Sequence Variation in a Minibinder against the DjlA N-Terminal Domain

The target was the N-terminal domain of the co-chaperone DjlA from Gammaproteobacteria.

Target sequence: MPSALKQLASKLFSTPAEQQDASADLDDVQLAAAVLMVEVARADFSEDAVERRAVEHELRSAFGLDSTQVKRLMDAATQRADEAISLHRFVATMNESLSYADKLDVLTQLWRVAYADGELDKHEEHLMRRFSDLLHIPHRDWIQRKLAVAPD

Starting minibinder: DKELRRRIERLEDEIDVIWLKRESVQERIEKVIDRIDDGKGDPKQLAKDFEELIELVAEYKYLAKRLQKLFELRRRLRKEIRRRRRNQ

No laboratory measurement was made: the structures were computed, and each effect was called from a structure prediction model's own score for the interface.

The first variant carried D16E + I36F, both in the binder's helix 1, and scored far below the starting design, which therefore remained the incumbent. In that design, D16 hydrogen-bonded to target H88, formed a salt bridge with R130 and lay against L134, while I36 packed on L5. The variant gave no reliable placement on the target, so its new contacts could not be read. Glutamate keeps the charge of aspartate but is longer, and phenylalanine is bulkier than isoleucine; poor fit at either site may have contributed.

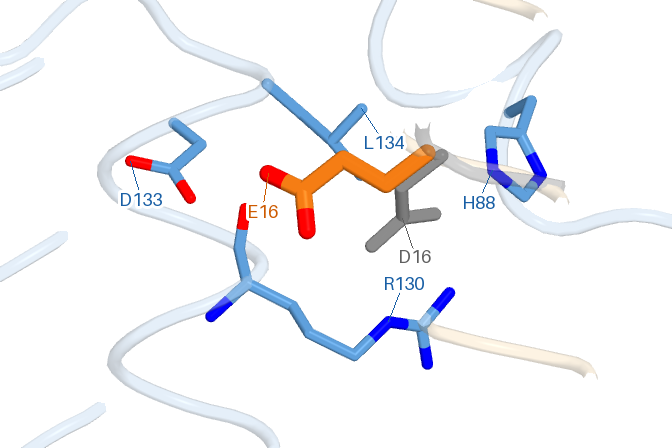
Close-up of D16E, laid onto the earlier design's pose, with the old side chain in gray, the new one in orange and target residues H88, R130, D133 and L134 in blue. These views use one predicted model apiece and draw its polar contacts as dashes; the text counts only contacts that most of the models share.

The second variant, L20R + Q26M + R78Y, also scored far below the incumbent, which was kept. L20 and Q26, in helix 1, had packed on target L134 and F13. R78, in helix 2, had formed a salt bridge with E39 and rested on A84. No dependable pose was returned for the variant. R78Y removed the positive charge facing E39, and L20R put a charge where a nonpolar side chain had met a leucine; both changes plausibly hurt, but their shares cannot be separated.

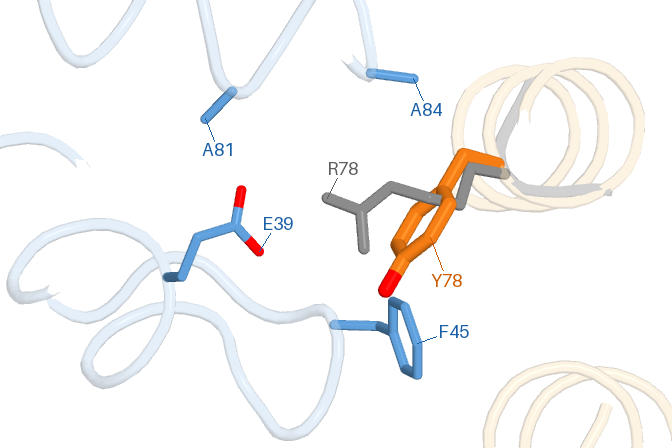
Close-up of R78Y, laid onto the earlier design's pose, with target residues E39, F45, A81 and A84.

D16Y + V57W came next and scored far below the incumbent, which stayed in place. The first mutation returned to the position facing H88, R130 and L134; the second replaced a helix 2 valine that had packed on target L12. The model did not settle on a trustworthy arrangement. Tyrosine lacks the negative charge that had paired with R130, which is a likely handicap, though the much larger tryptophan at 57 may have mattered as much.

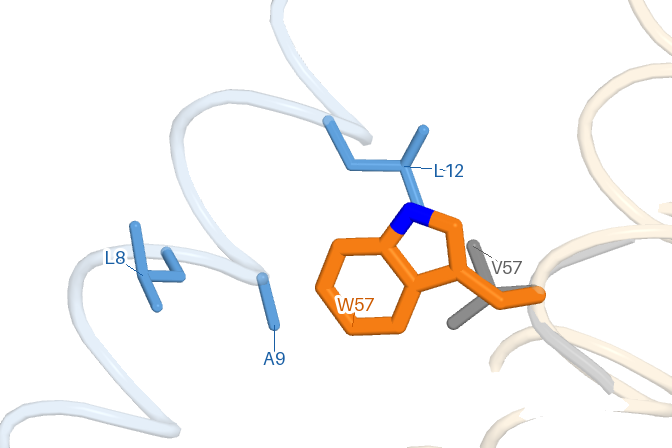
Close-up of V57W, laid onto the earlier design's pose, with target residues L8, A9 and L12.

The variant E12D + E23R scored level with the incumbent, which was not replaced. In helix 1, E12 had packed on target R130 and formed a salt bridge with it, and D12 retained both contacts, as expected of a side chain with the same charge. E23 had hydrogen-bonded to H136 and packed on it; R23 made no lasting contact with the target. Elsewhere, R5 now touched D44, E9 packed on H123 and R78 reached F45, whereas I15 left H88, L20 left L134 and R74 lost its hydrogen bond to S86. These gains and losses may have roughly offset one another.

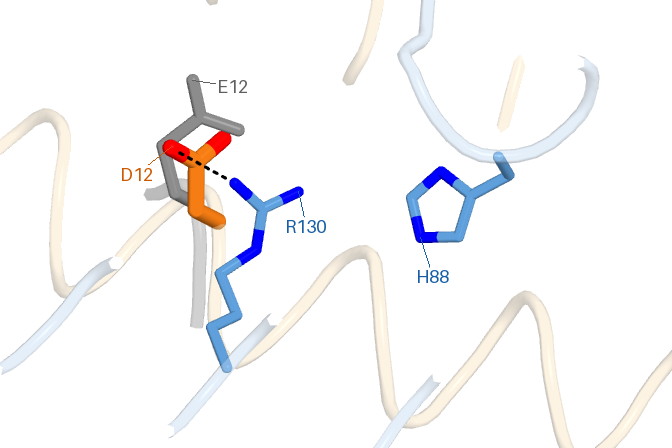
Close-up of E12D, with target residues H88 and R130.

R5K + E12K + R74Y scored far below the incumbent, and the earlier design was carried on. R5, in helix 1, had hydrogen-bonded through its side chain to the backbone of target D44 and packed on F45. E12 had paired with R130, and R74, in helix 2, had hydrogen-bonded to S86. The variant's position on the target was too uncertain to interpret. E12K set a positive charge toward the positive R130, a probable source of repulsion, but the other two mutations could also have contributed.

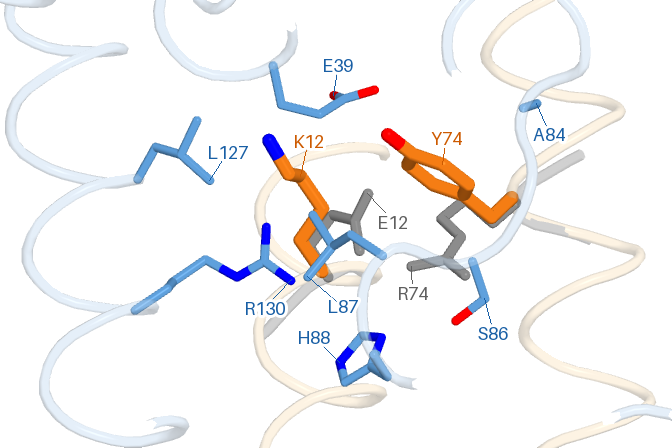
Close-up of R74Y and E12K, laid onto the earlier design's pose, with target residues E39, A84, S86, L87, H88, L127 and R130.

With Q26E + R82F, the variant scored below the incumbent, which was retained. E26 still packed on target F13. In helix 2, R82 had packed on D82 and hydrogen-bonded to its backbone; F82 turned instead to R42 and F45. L53 also lost its contact with L5, and R74 lost both its packing and its hydrogen bond at S86. Phenylalanine cannot replace the charge or the hydrogen bond of arginine, which may explain part of the drop, although Q26E was not tested separately.

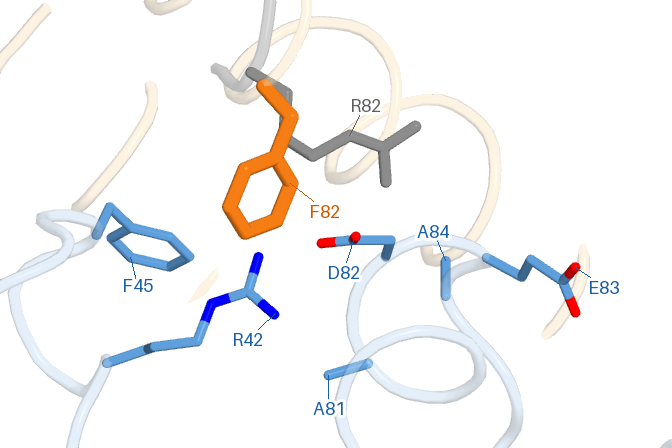
Close-up of R82F, with target residues R42, F45, A81, D82, E83 and A84.

E9D + I33L + D37E, all in helix 1, scored far below the incumbent, so nothing was carried forward. D9 kept the hydrogen bond to target H123 and the packing on H126. L33 held on to K6 but lost L5. E37 exchanged the hydrogen bond of D37 to S3 for a salt bridge with K6 and packing on P2 and K6. I36 and L53 also came away from L5, and R74 lost its hydrogen bond to S86. The weaker nonpolar contact around L5 is a possible reason, but the size of the fall is not fully explained by these contacts.

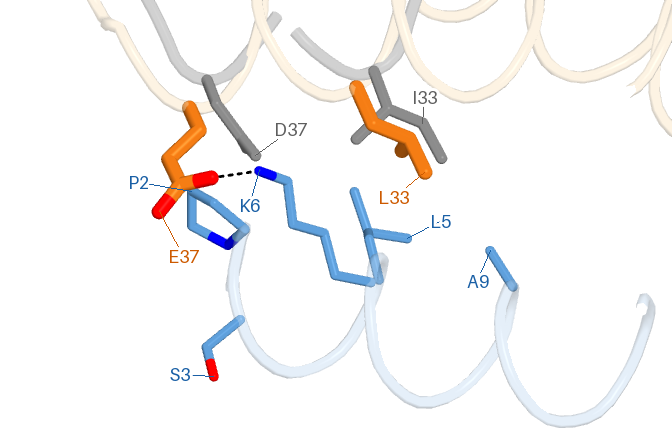
Close-up of I33L and D37E, with target residues P2, S3, L5, K6 and A9.

The variant L20Y + F50P scored far below the incumbent, which was kept. L20 had packed on target L134 from helix 1, and F50 on L5 from helix 2. No usable pose was available for the variant. Proline generally disrupts a helix and also lacks the aromatic ring that had met L5, so F50P is a reasonable suspect; L20Y, which introduced a larger and more polar side chain, cannot be excluded.

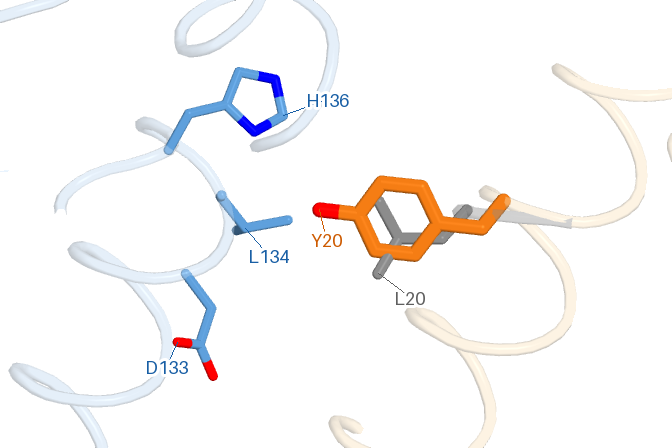
Close-up of L20Y, with target residues D133, L134 and H136.

E9D + I15V + D16G scored far below the incumbent, which again stood. E9 had contacted target H123 and H126, I15 had packed on H88, and D16 had bridged H88 and R130. The prediction left the variant's placement unresolved. Glycine has no side chain with which to pair with R130, and it loosens helices, so D16G probably cost something; E9D and I15V were milder changes, but their effects were not isolated.

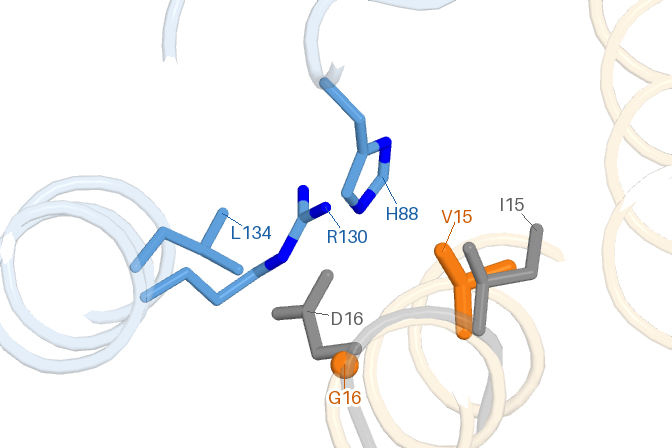
Close-up of D16G and I15V, laid onto the earlier design's pose, with target residues H88, R130 and L134.

R5K + D37W followed, scoring far below the incumbent, which remained in use. R5 had bonded to the backbone of target D44 and packed on F45, and D37 had hydrogen-bonded to S3 near the other end of helix 1. The variant's contacts could not be assigned with any assurance. Tryptophan is large and uncharged where a small acid had sat, a likely misfit, while lysine kept the charge of R5 but not its shape.

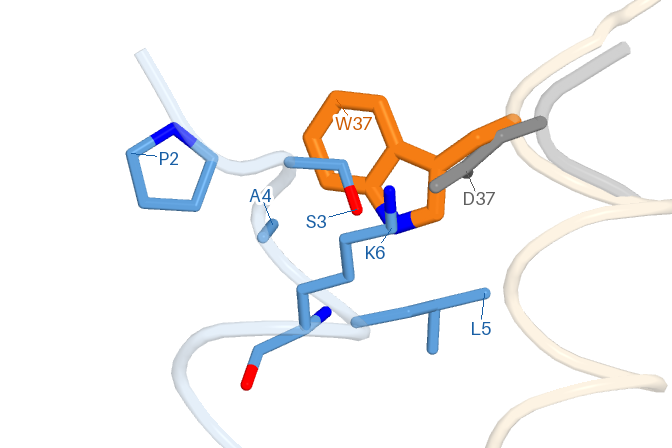
Close-up of D37W, laid onto the earlier design's pose, with target residues P2, S3, A4, L5 and K6.

The combination E23M + Q26E + R85N scored far below the incumbent, which was left unchanged. E23 had hydrogen-bonded to target H136, Q26 had packed on F13, and R85, in helix 2, had packed on F45 and hydrogen-bonded to its backbone. The modelled complex was too uncertain to show what replaced these contacts. Asparagine is shorter than arginine and uncharged, so a loss of reach at 85 may have contributed, alongside the two helix 1 mutations.

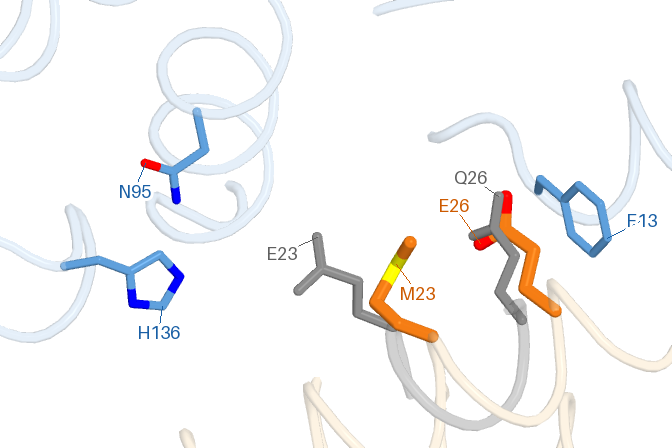
Close-up of Q26E and E23M, with target residues F13, N95 and H136.

E9D + D13N scored below the incumbent, and the earlier sequence was kept. E9 had hydrogen-bonded to target H123 and packed on H126, but D9 made only slight contact with either. N13 preserved the hydrogen bond of D13 to H126. L53 lost L5, R74 no longer packed on S86, and R82 came near the like-charged R42. Aspartate is one carbon shorter than glutamate, which may account for the weaker contact at position 9.

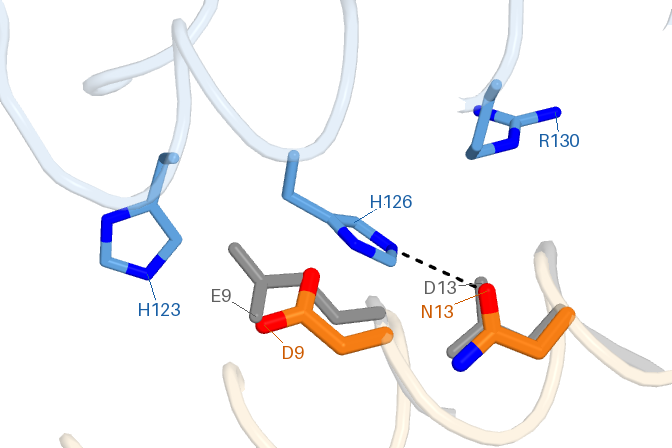
Close-up of D13N and E9D, with target residues H123, H126 and R130.

E23K + D37N + R75H scored far below the incumbent, which was retained. E23 had bonded to target H136 and D37 to S3, while R75, in helix 2, had made only marginal contact with A84. The variant had no pose that could be relied on. Two of the mutations removed negative charge from helix 1, and the loss of that charge near K6 could have weakened the predicted interface at D37N, but the three effects remain entangled.

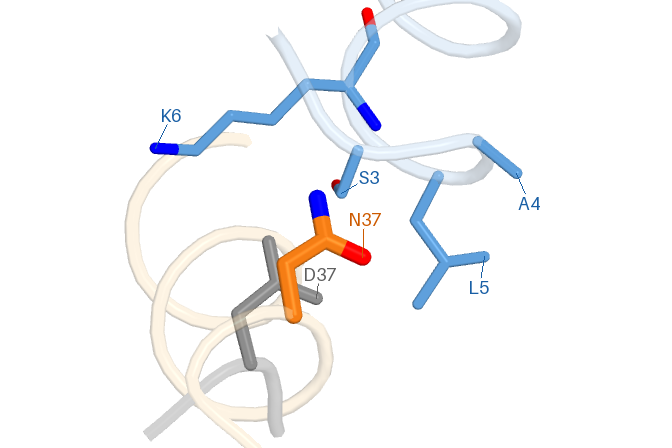
Close-up of D37N, laid onto the earlier design's pose, with target residues S3, A4, L5 and K6.

E23N + Q26Y scored far below the incumbent, which stayed. Both mutations lay on the same stretch of helix 1, where E23 had engaged target H136 and Q26 had packed on F13. No firm placement emerged. Asparagine is shorter and uncharged compared with glutamate, and tyrosine is bulkier than glutamine; a poorer fit is plausible, but no contact is available to confirm it.

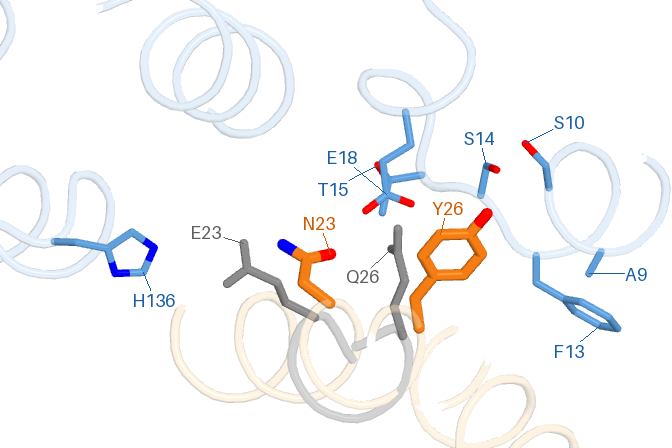
Close-up of Q26Y and E23N, with target residues A9, S10, F13, S14, T15, E18 and H136.

The variant E9Y + I81M scored above the incumbent and took its place. Y9 kept the hydrogen bond to target H123, packed on H123 and F45, and added a hydrogen bond from its side chain to the backbone of A43. In helix 2, M81 packed on F45 as I81 had. F71 now reached H88, R78 touched F45, and R74 exchanged its hydrogen bond to S86 for one to the backbone of A84, moving out of the vicinity of the like-charged R130. Tyrosine offers both an aromatic face and a polar hydroxyl, which probably suits this histidine and phenylalanine surface, though I81M may have shared in the gain.

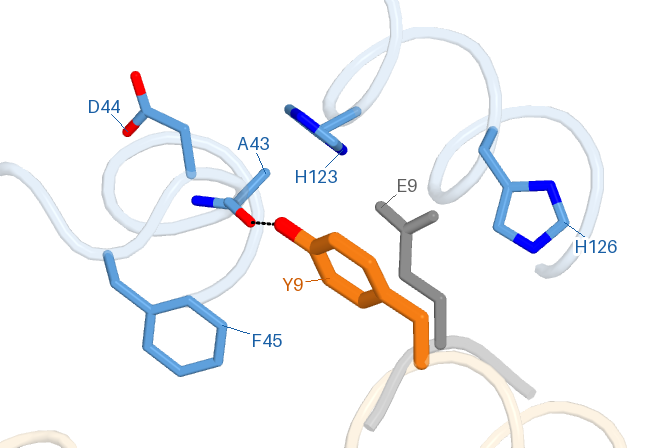
Close-up of E9Y, with target residues A43, D44, F45, H123 and H126.

Built on that new incumbent, W19F + Q26R + F71Q scored far below it and was not adopted. W19, in helix 1, had packed on target H88, V91, A92 and L134; F19 packed on I85 and S86 instead. R26 stayed on F13. In helix 2, F71 had packed on A17, S86 and H88, whereas Q71 met only I85. The whole pose shifted: Y9 gained H126 but lost A43 and F45, and E12 no longer packed on R130. The smaller ring of phenylalanine may have filled the W19 site less well, but the three mutations were not separated.

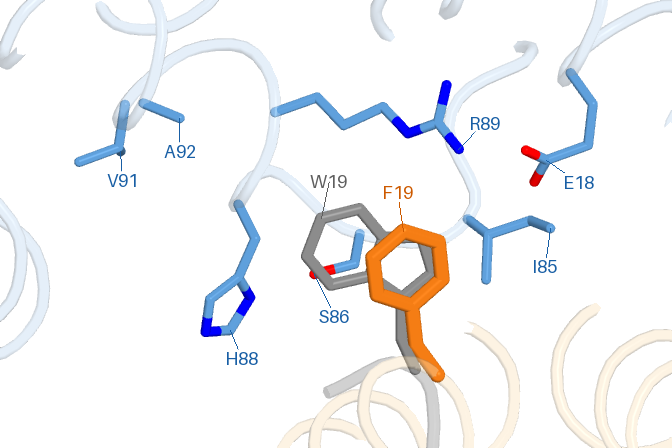
Close-up of W19F, with target residues E18, I85, S86, H88, R89, V91 and A92.

I15A + E51A + F71Q scored above the incumbent and replaced it. A15 made only light contact with target H88, where I15 had packed. Position 51, in helix 2, had no stable contact before or after. Q71 gave up the packing of F71 on A17, S86 and H88 and formed hydrogen bonds to S86 and H88. Y9 moved onto H126, losing its contacts with A43 and F45. A polar side chain probably suits the serine and histidine at position 71, but the gain belongs to the three mutations together.

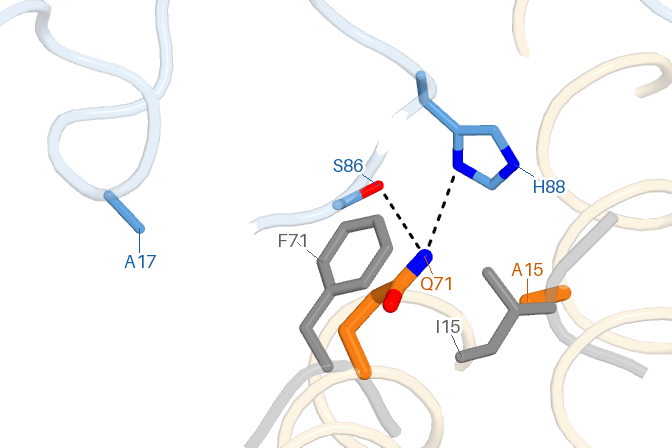
Close-up of F71Q and I15A, with target residues A17, S86 and H88.

The best design overall was thus the incumbent with E9Y, I81M, I15A, E51A and F71Q, which scored far above the starting design.

Final sequence: DKELRRRIYRLEDEADVIWLKRESVQERIEKVIDRIDDGKGDPKQLAKDFAELIELVAEYKYLAKRLQKLQELRRRLRKEMRRRRRNQ

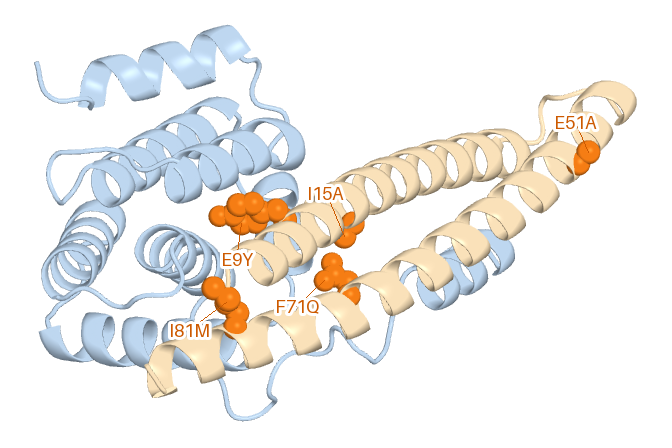
The whole final complex, with the target in pale blue, the binder in pale orange and the side chains that differ from the start as orange spheres.

Taken together, the predictions favored a binder that matched several distinct patches of this target. Along helix 1, acids at 12 and 16 faced R130. Aspartate sufficed at 12, while lysine there appeared only in a variant that fell far; at 16, aspartate was kept, and every variant with glutamate, tyrosine or glycine scored far lower. Tyrosine at 9 suited H123 and H126, whereas each variant with aspartate there scored lower. Nonpolar side chains were favored against L134 (L20), L5 (I33, I36 and F50) and L12 (V57), and W19 covered H88, V91, A92 and L134. D34 paired with K6, and D37 held S3; no substitute at 37 appeared in a variant that kept pace.

On helix 2, glutamine at 71 was favored beside S86 and H88, but only alongside I15A and E51A, since the same mutation also occurred in a variant that fell far. Arginine at 78 paired with E39, and arginines at 82 and 85 served the acidic and aromatic surface around E47 and F45. Position 23 was more permissive, as arginine there accompanied an unchanged score, though other replacements did not fare as well in their combinations. At 26, glutamate and arginine kept the contact with F13, yet no variant altered there improved.

The predictions therefore advise against positive charge facing R130, loss of the arginines near E39 and F45, proline or glycine within the helices, and oversized side chains at tightly packed sites. Most of these cautions rest on mutations made together, so they are best treated as expectations to be tested one residue at a time.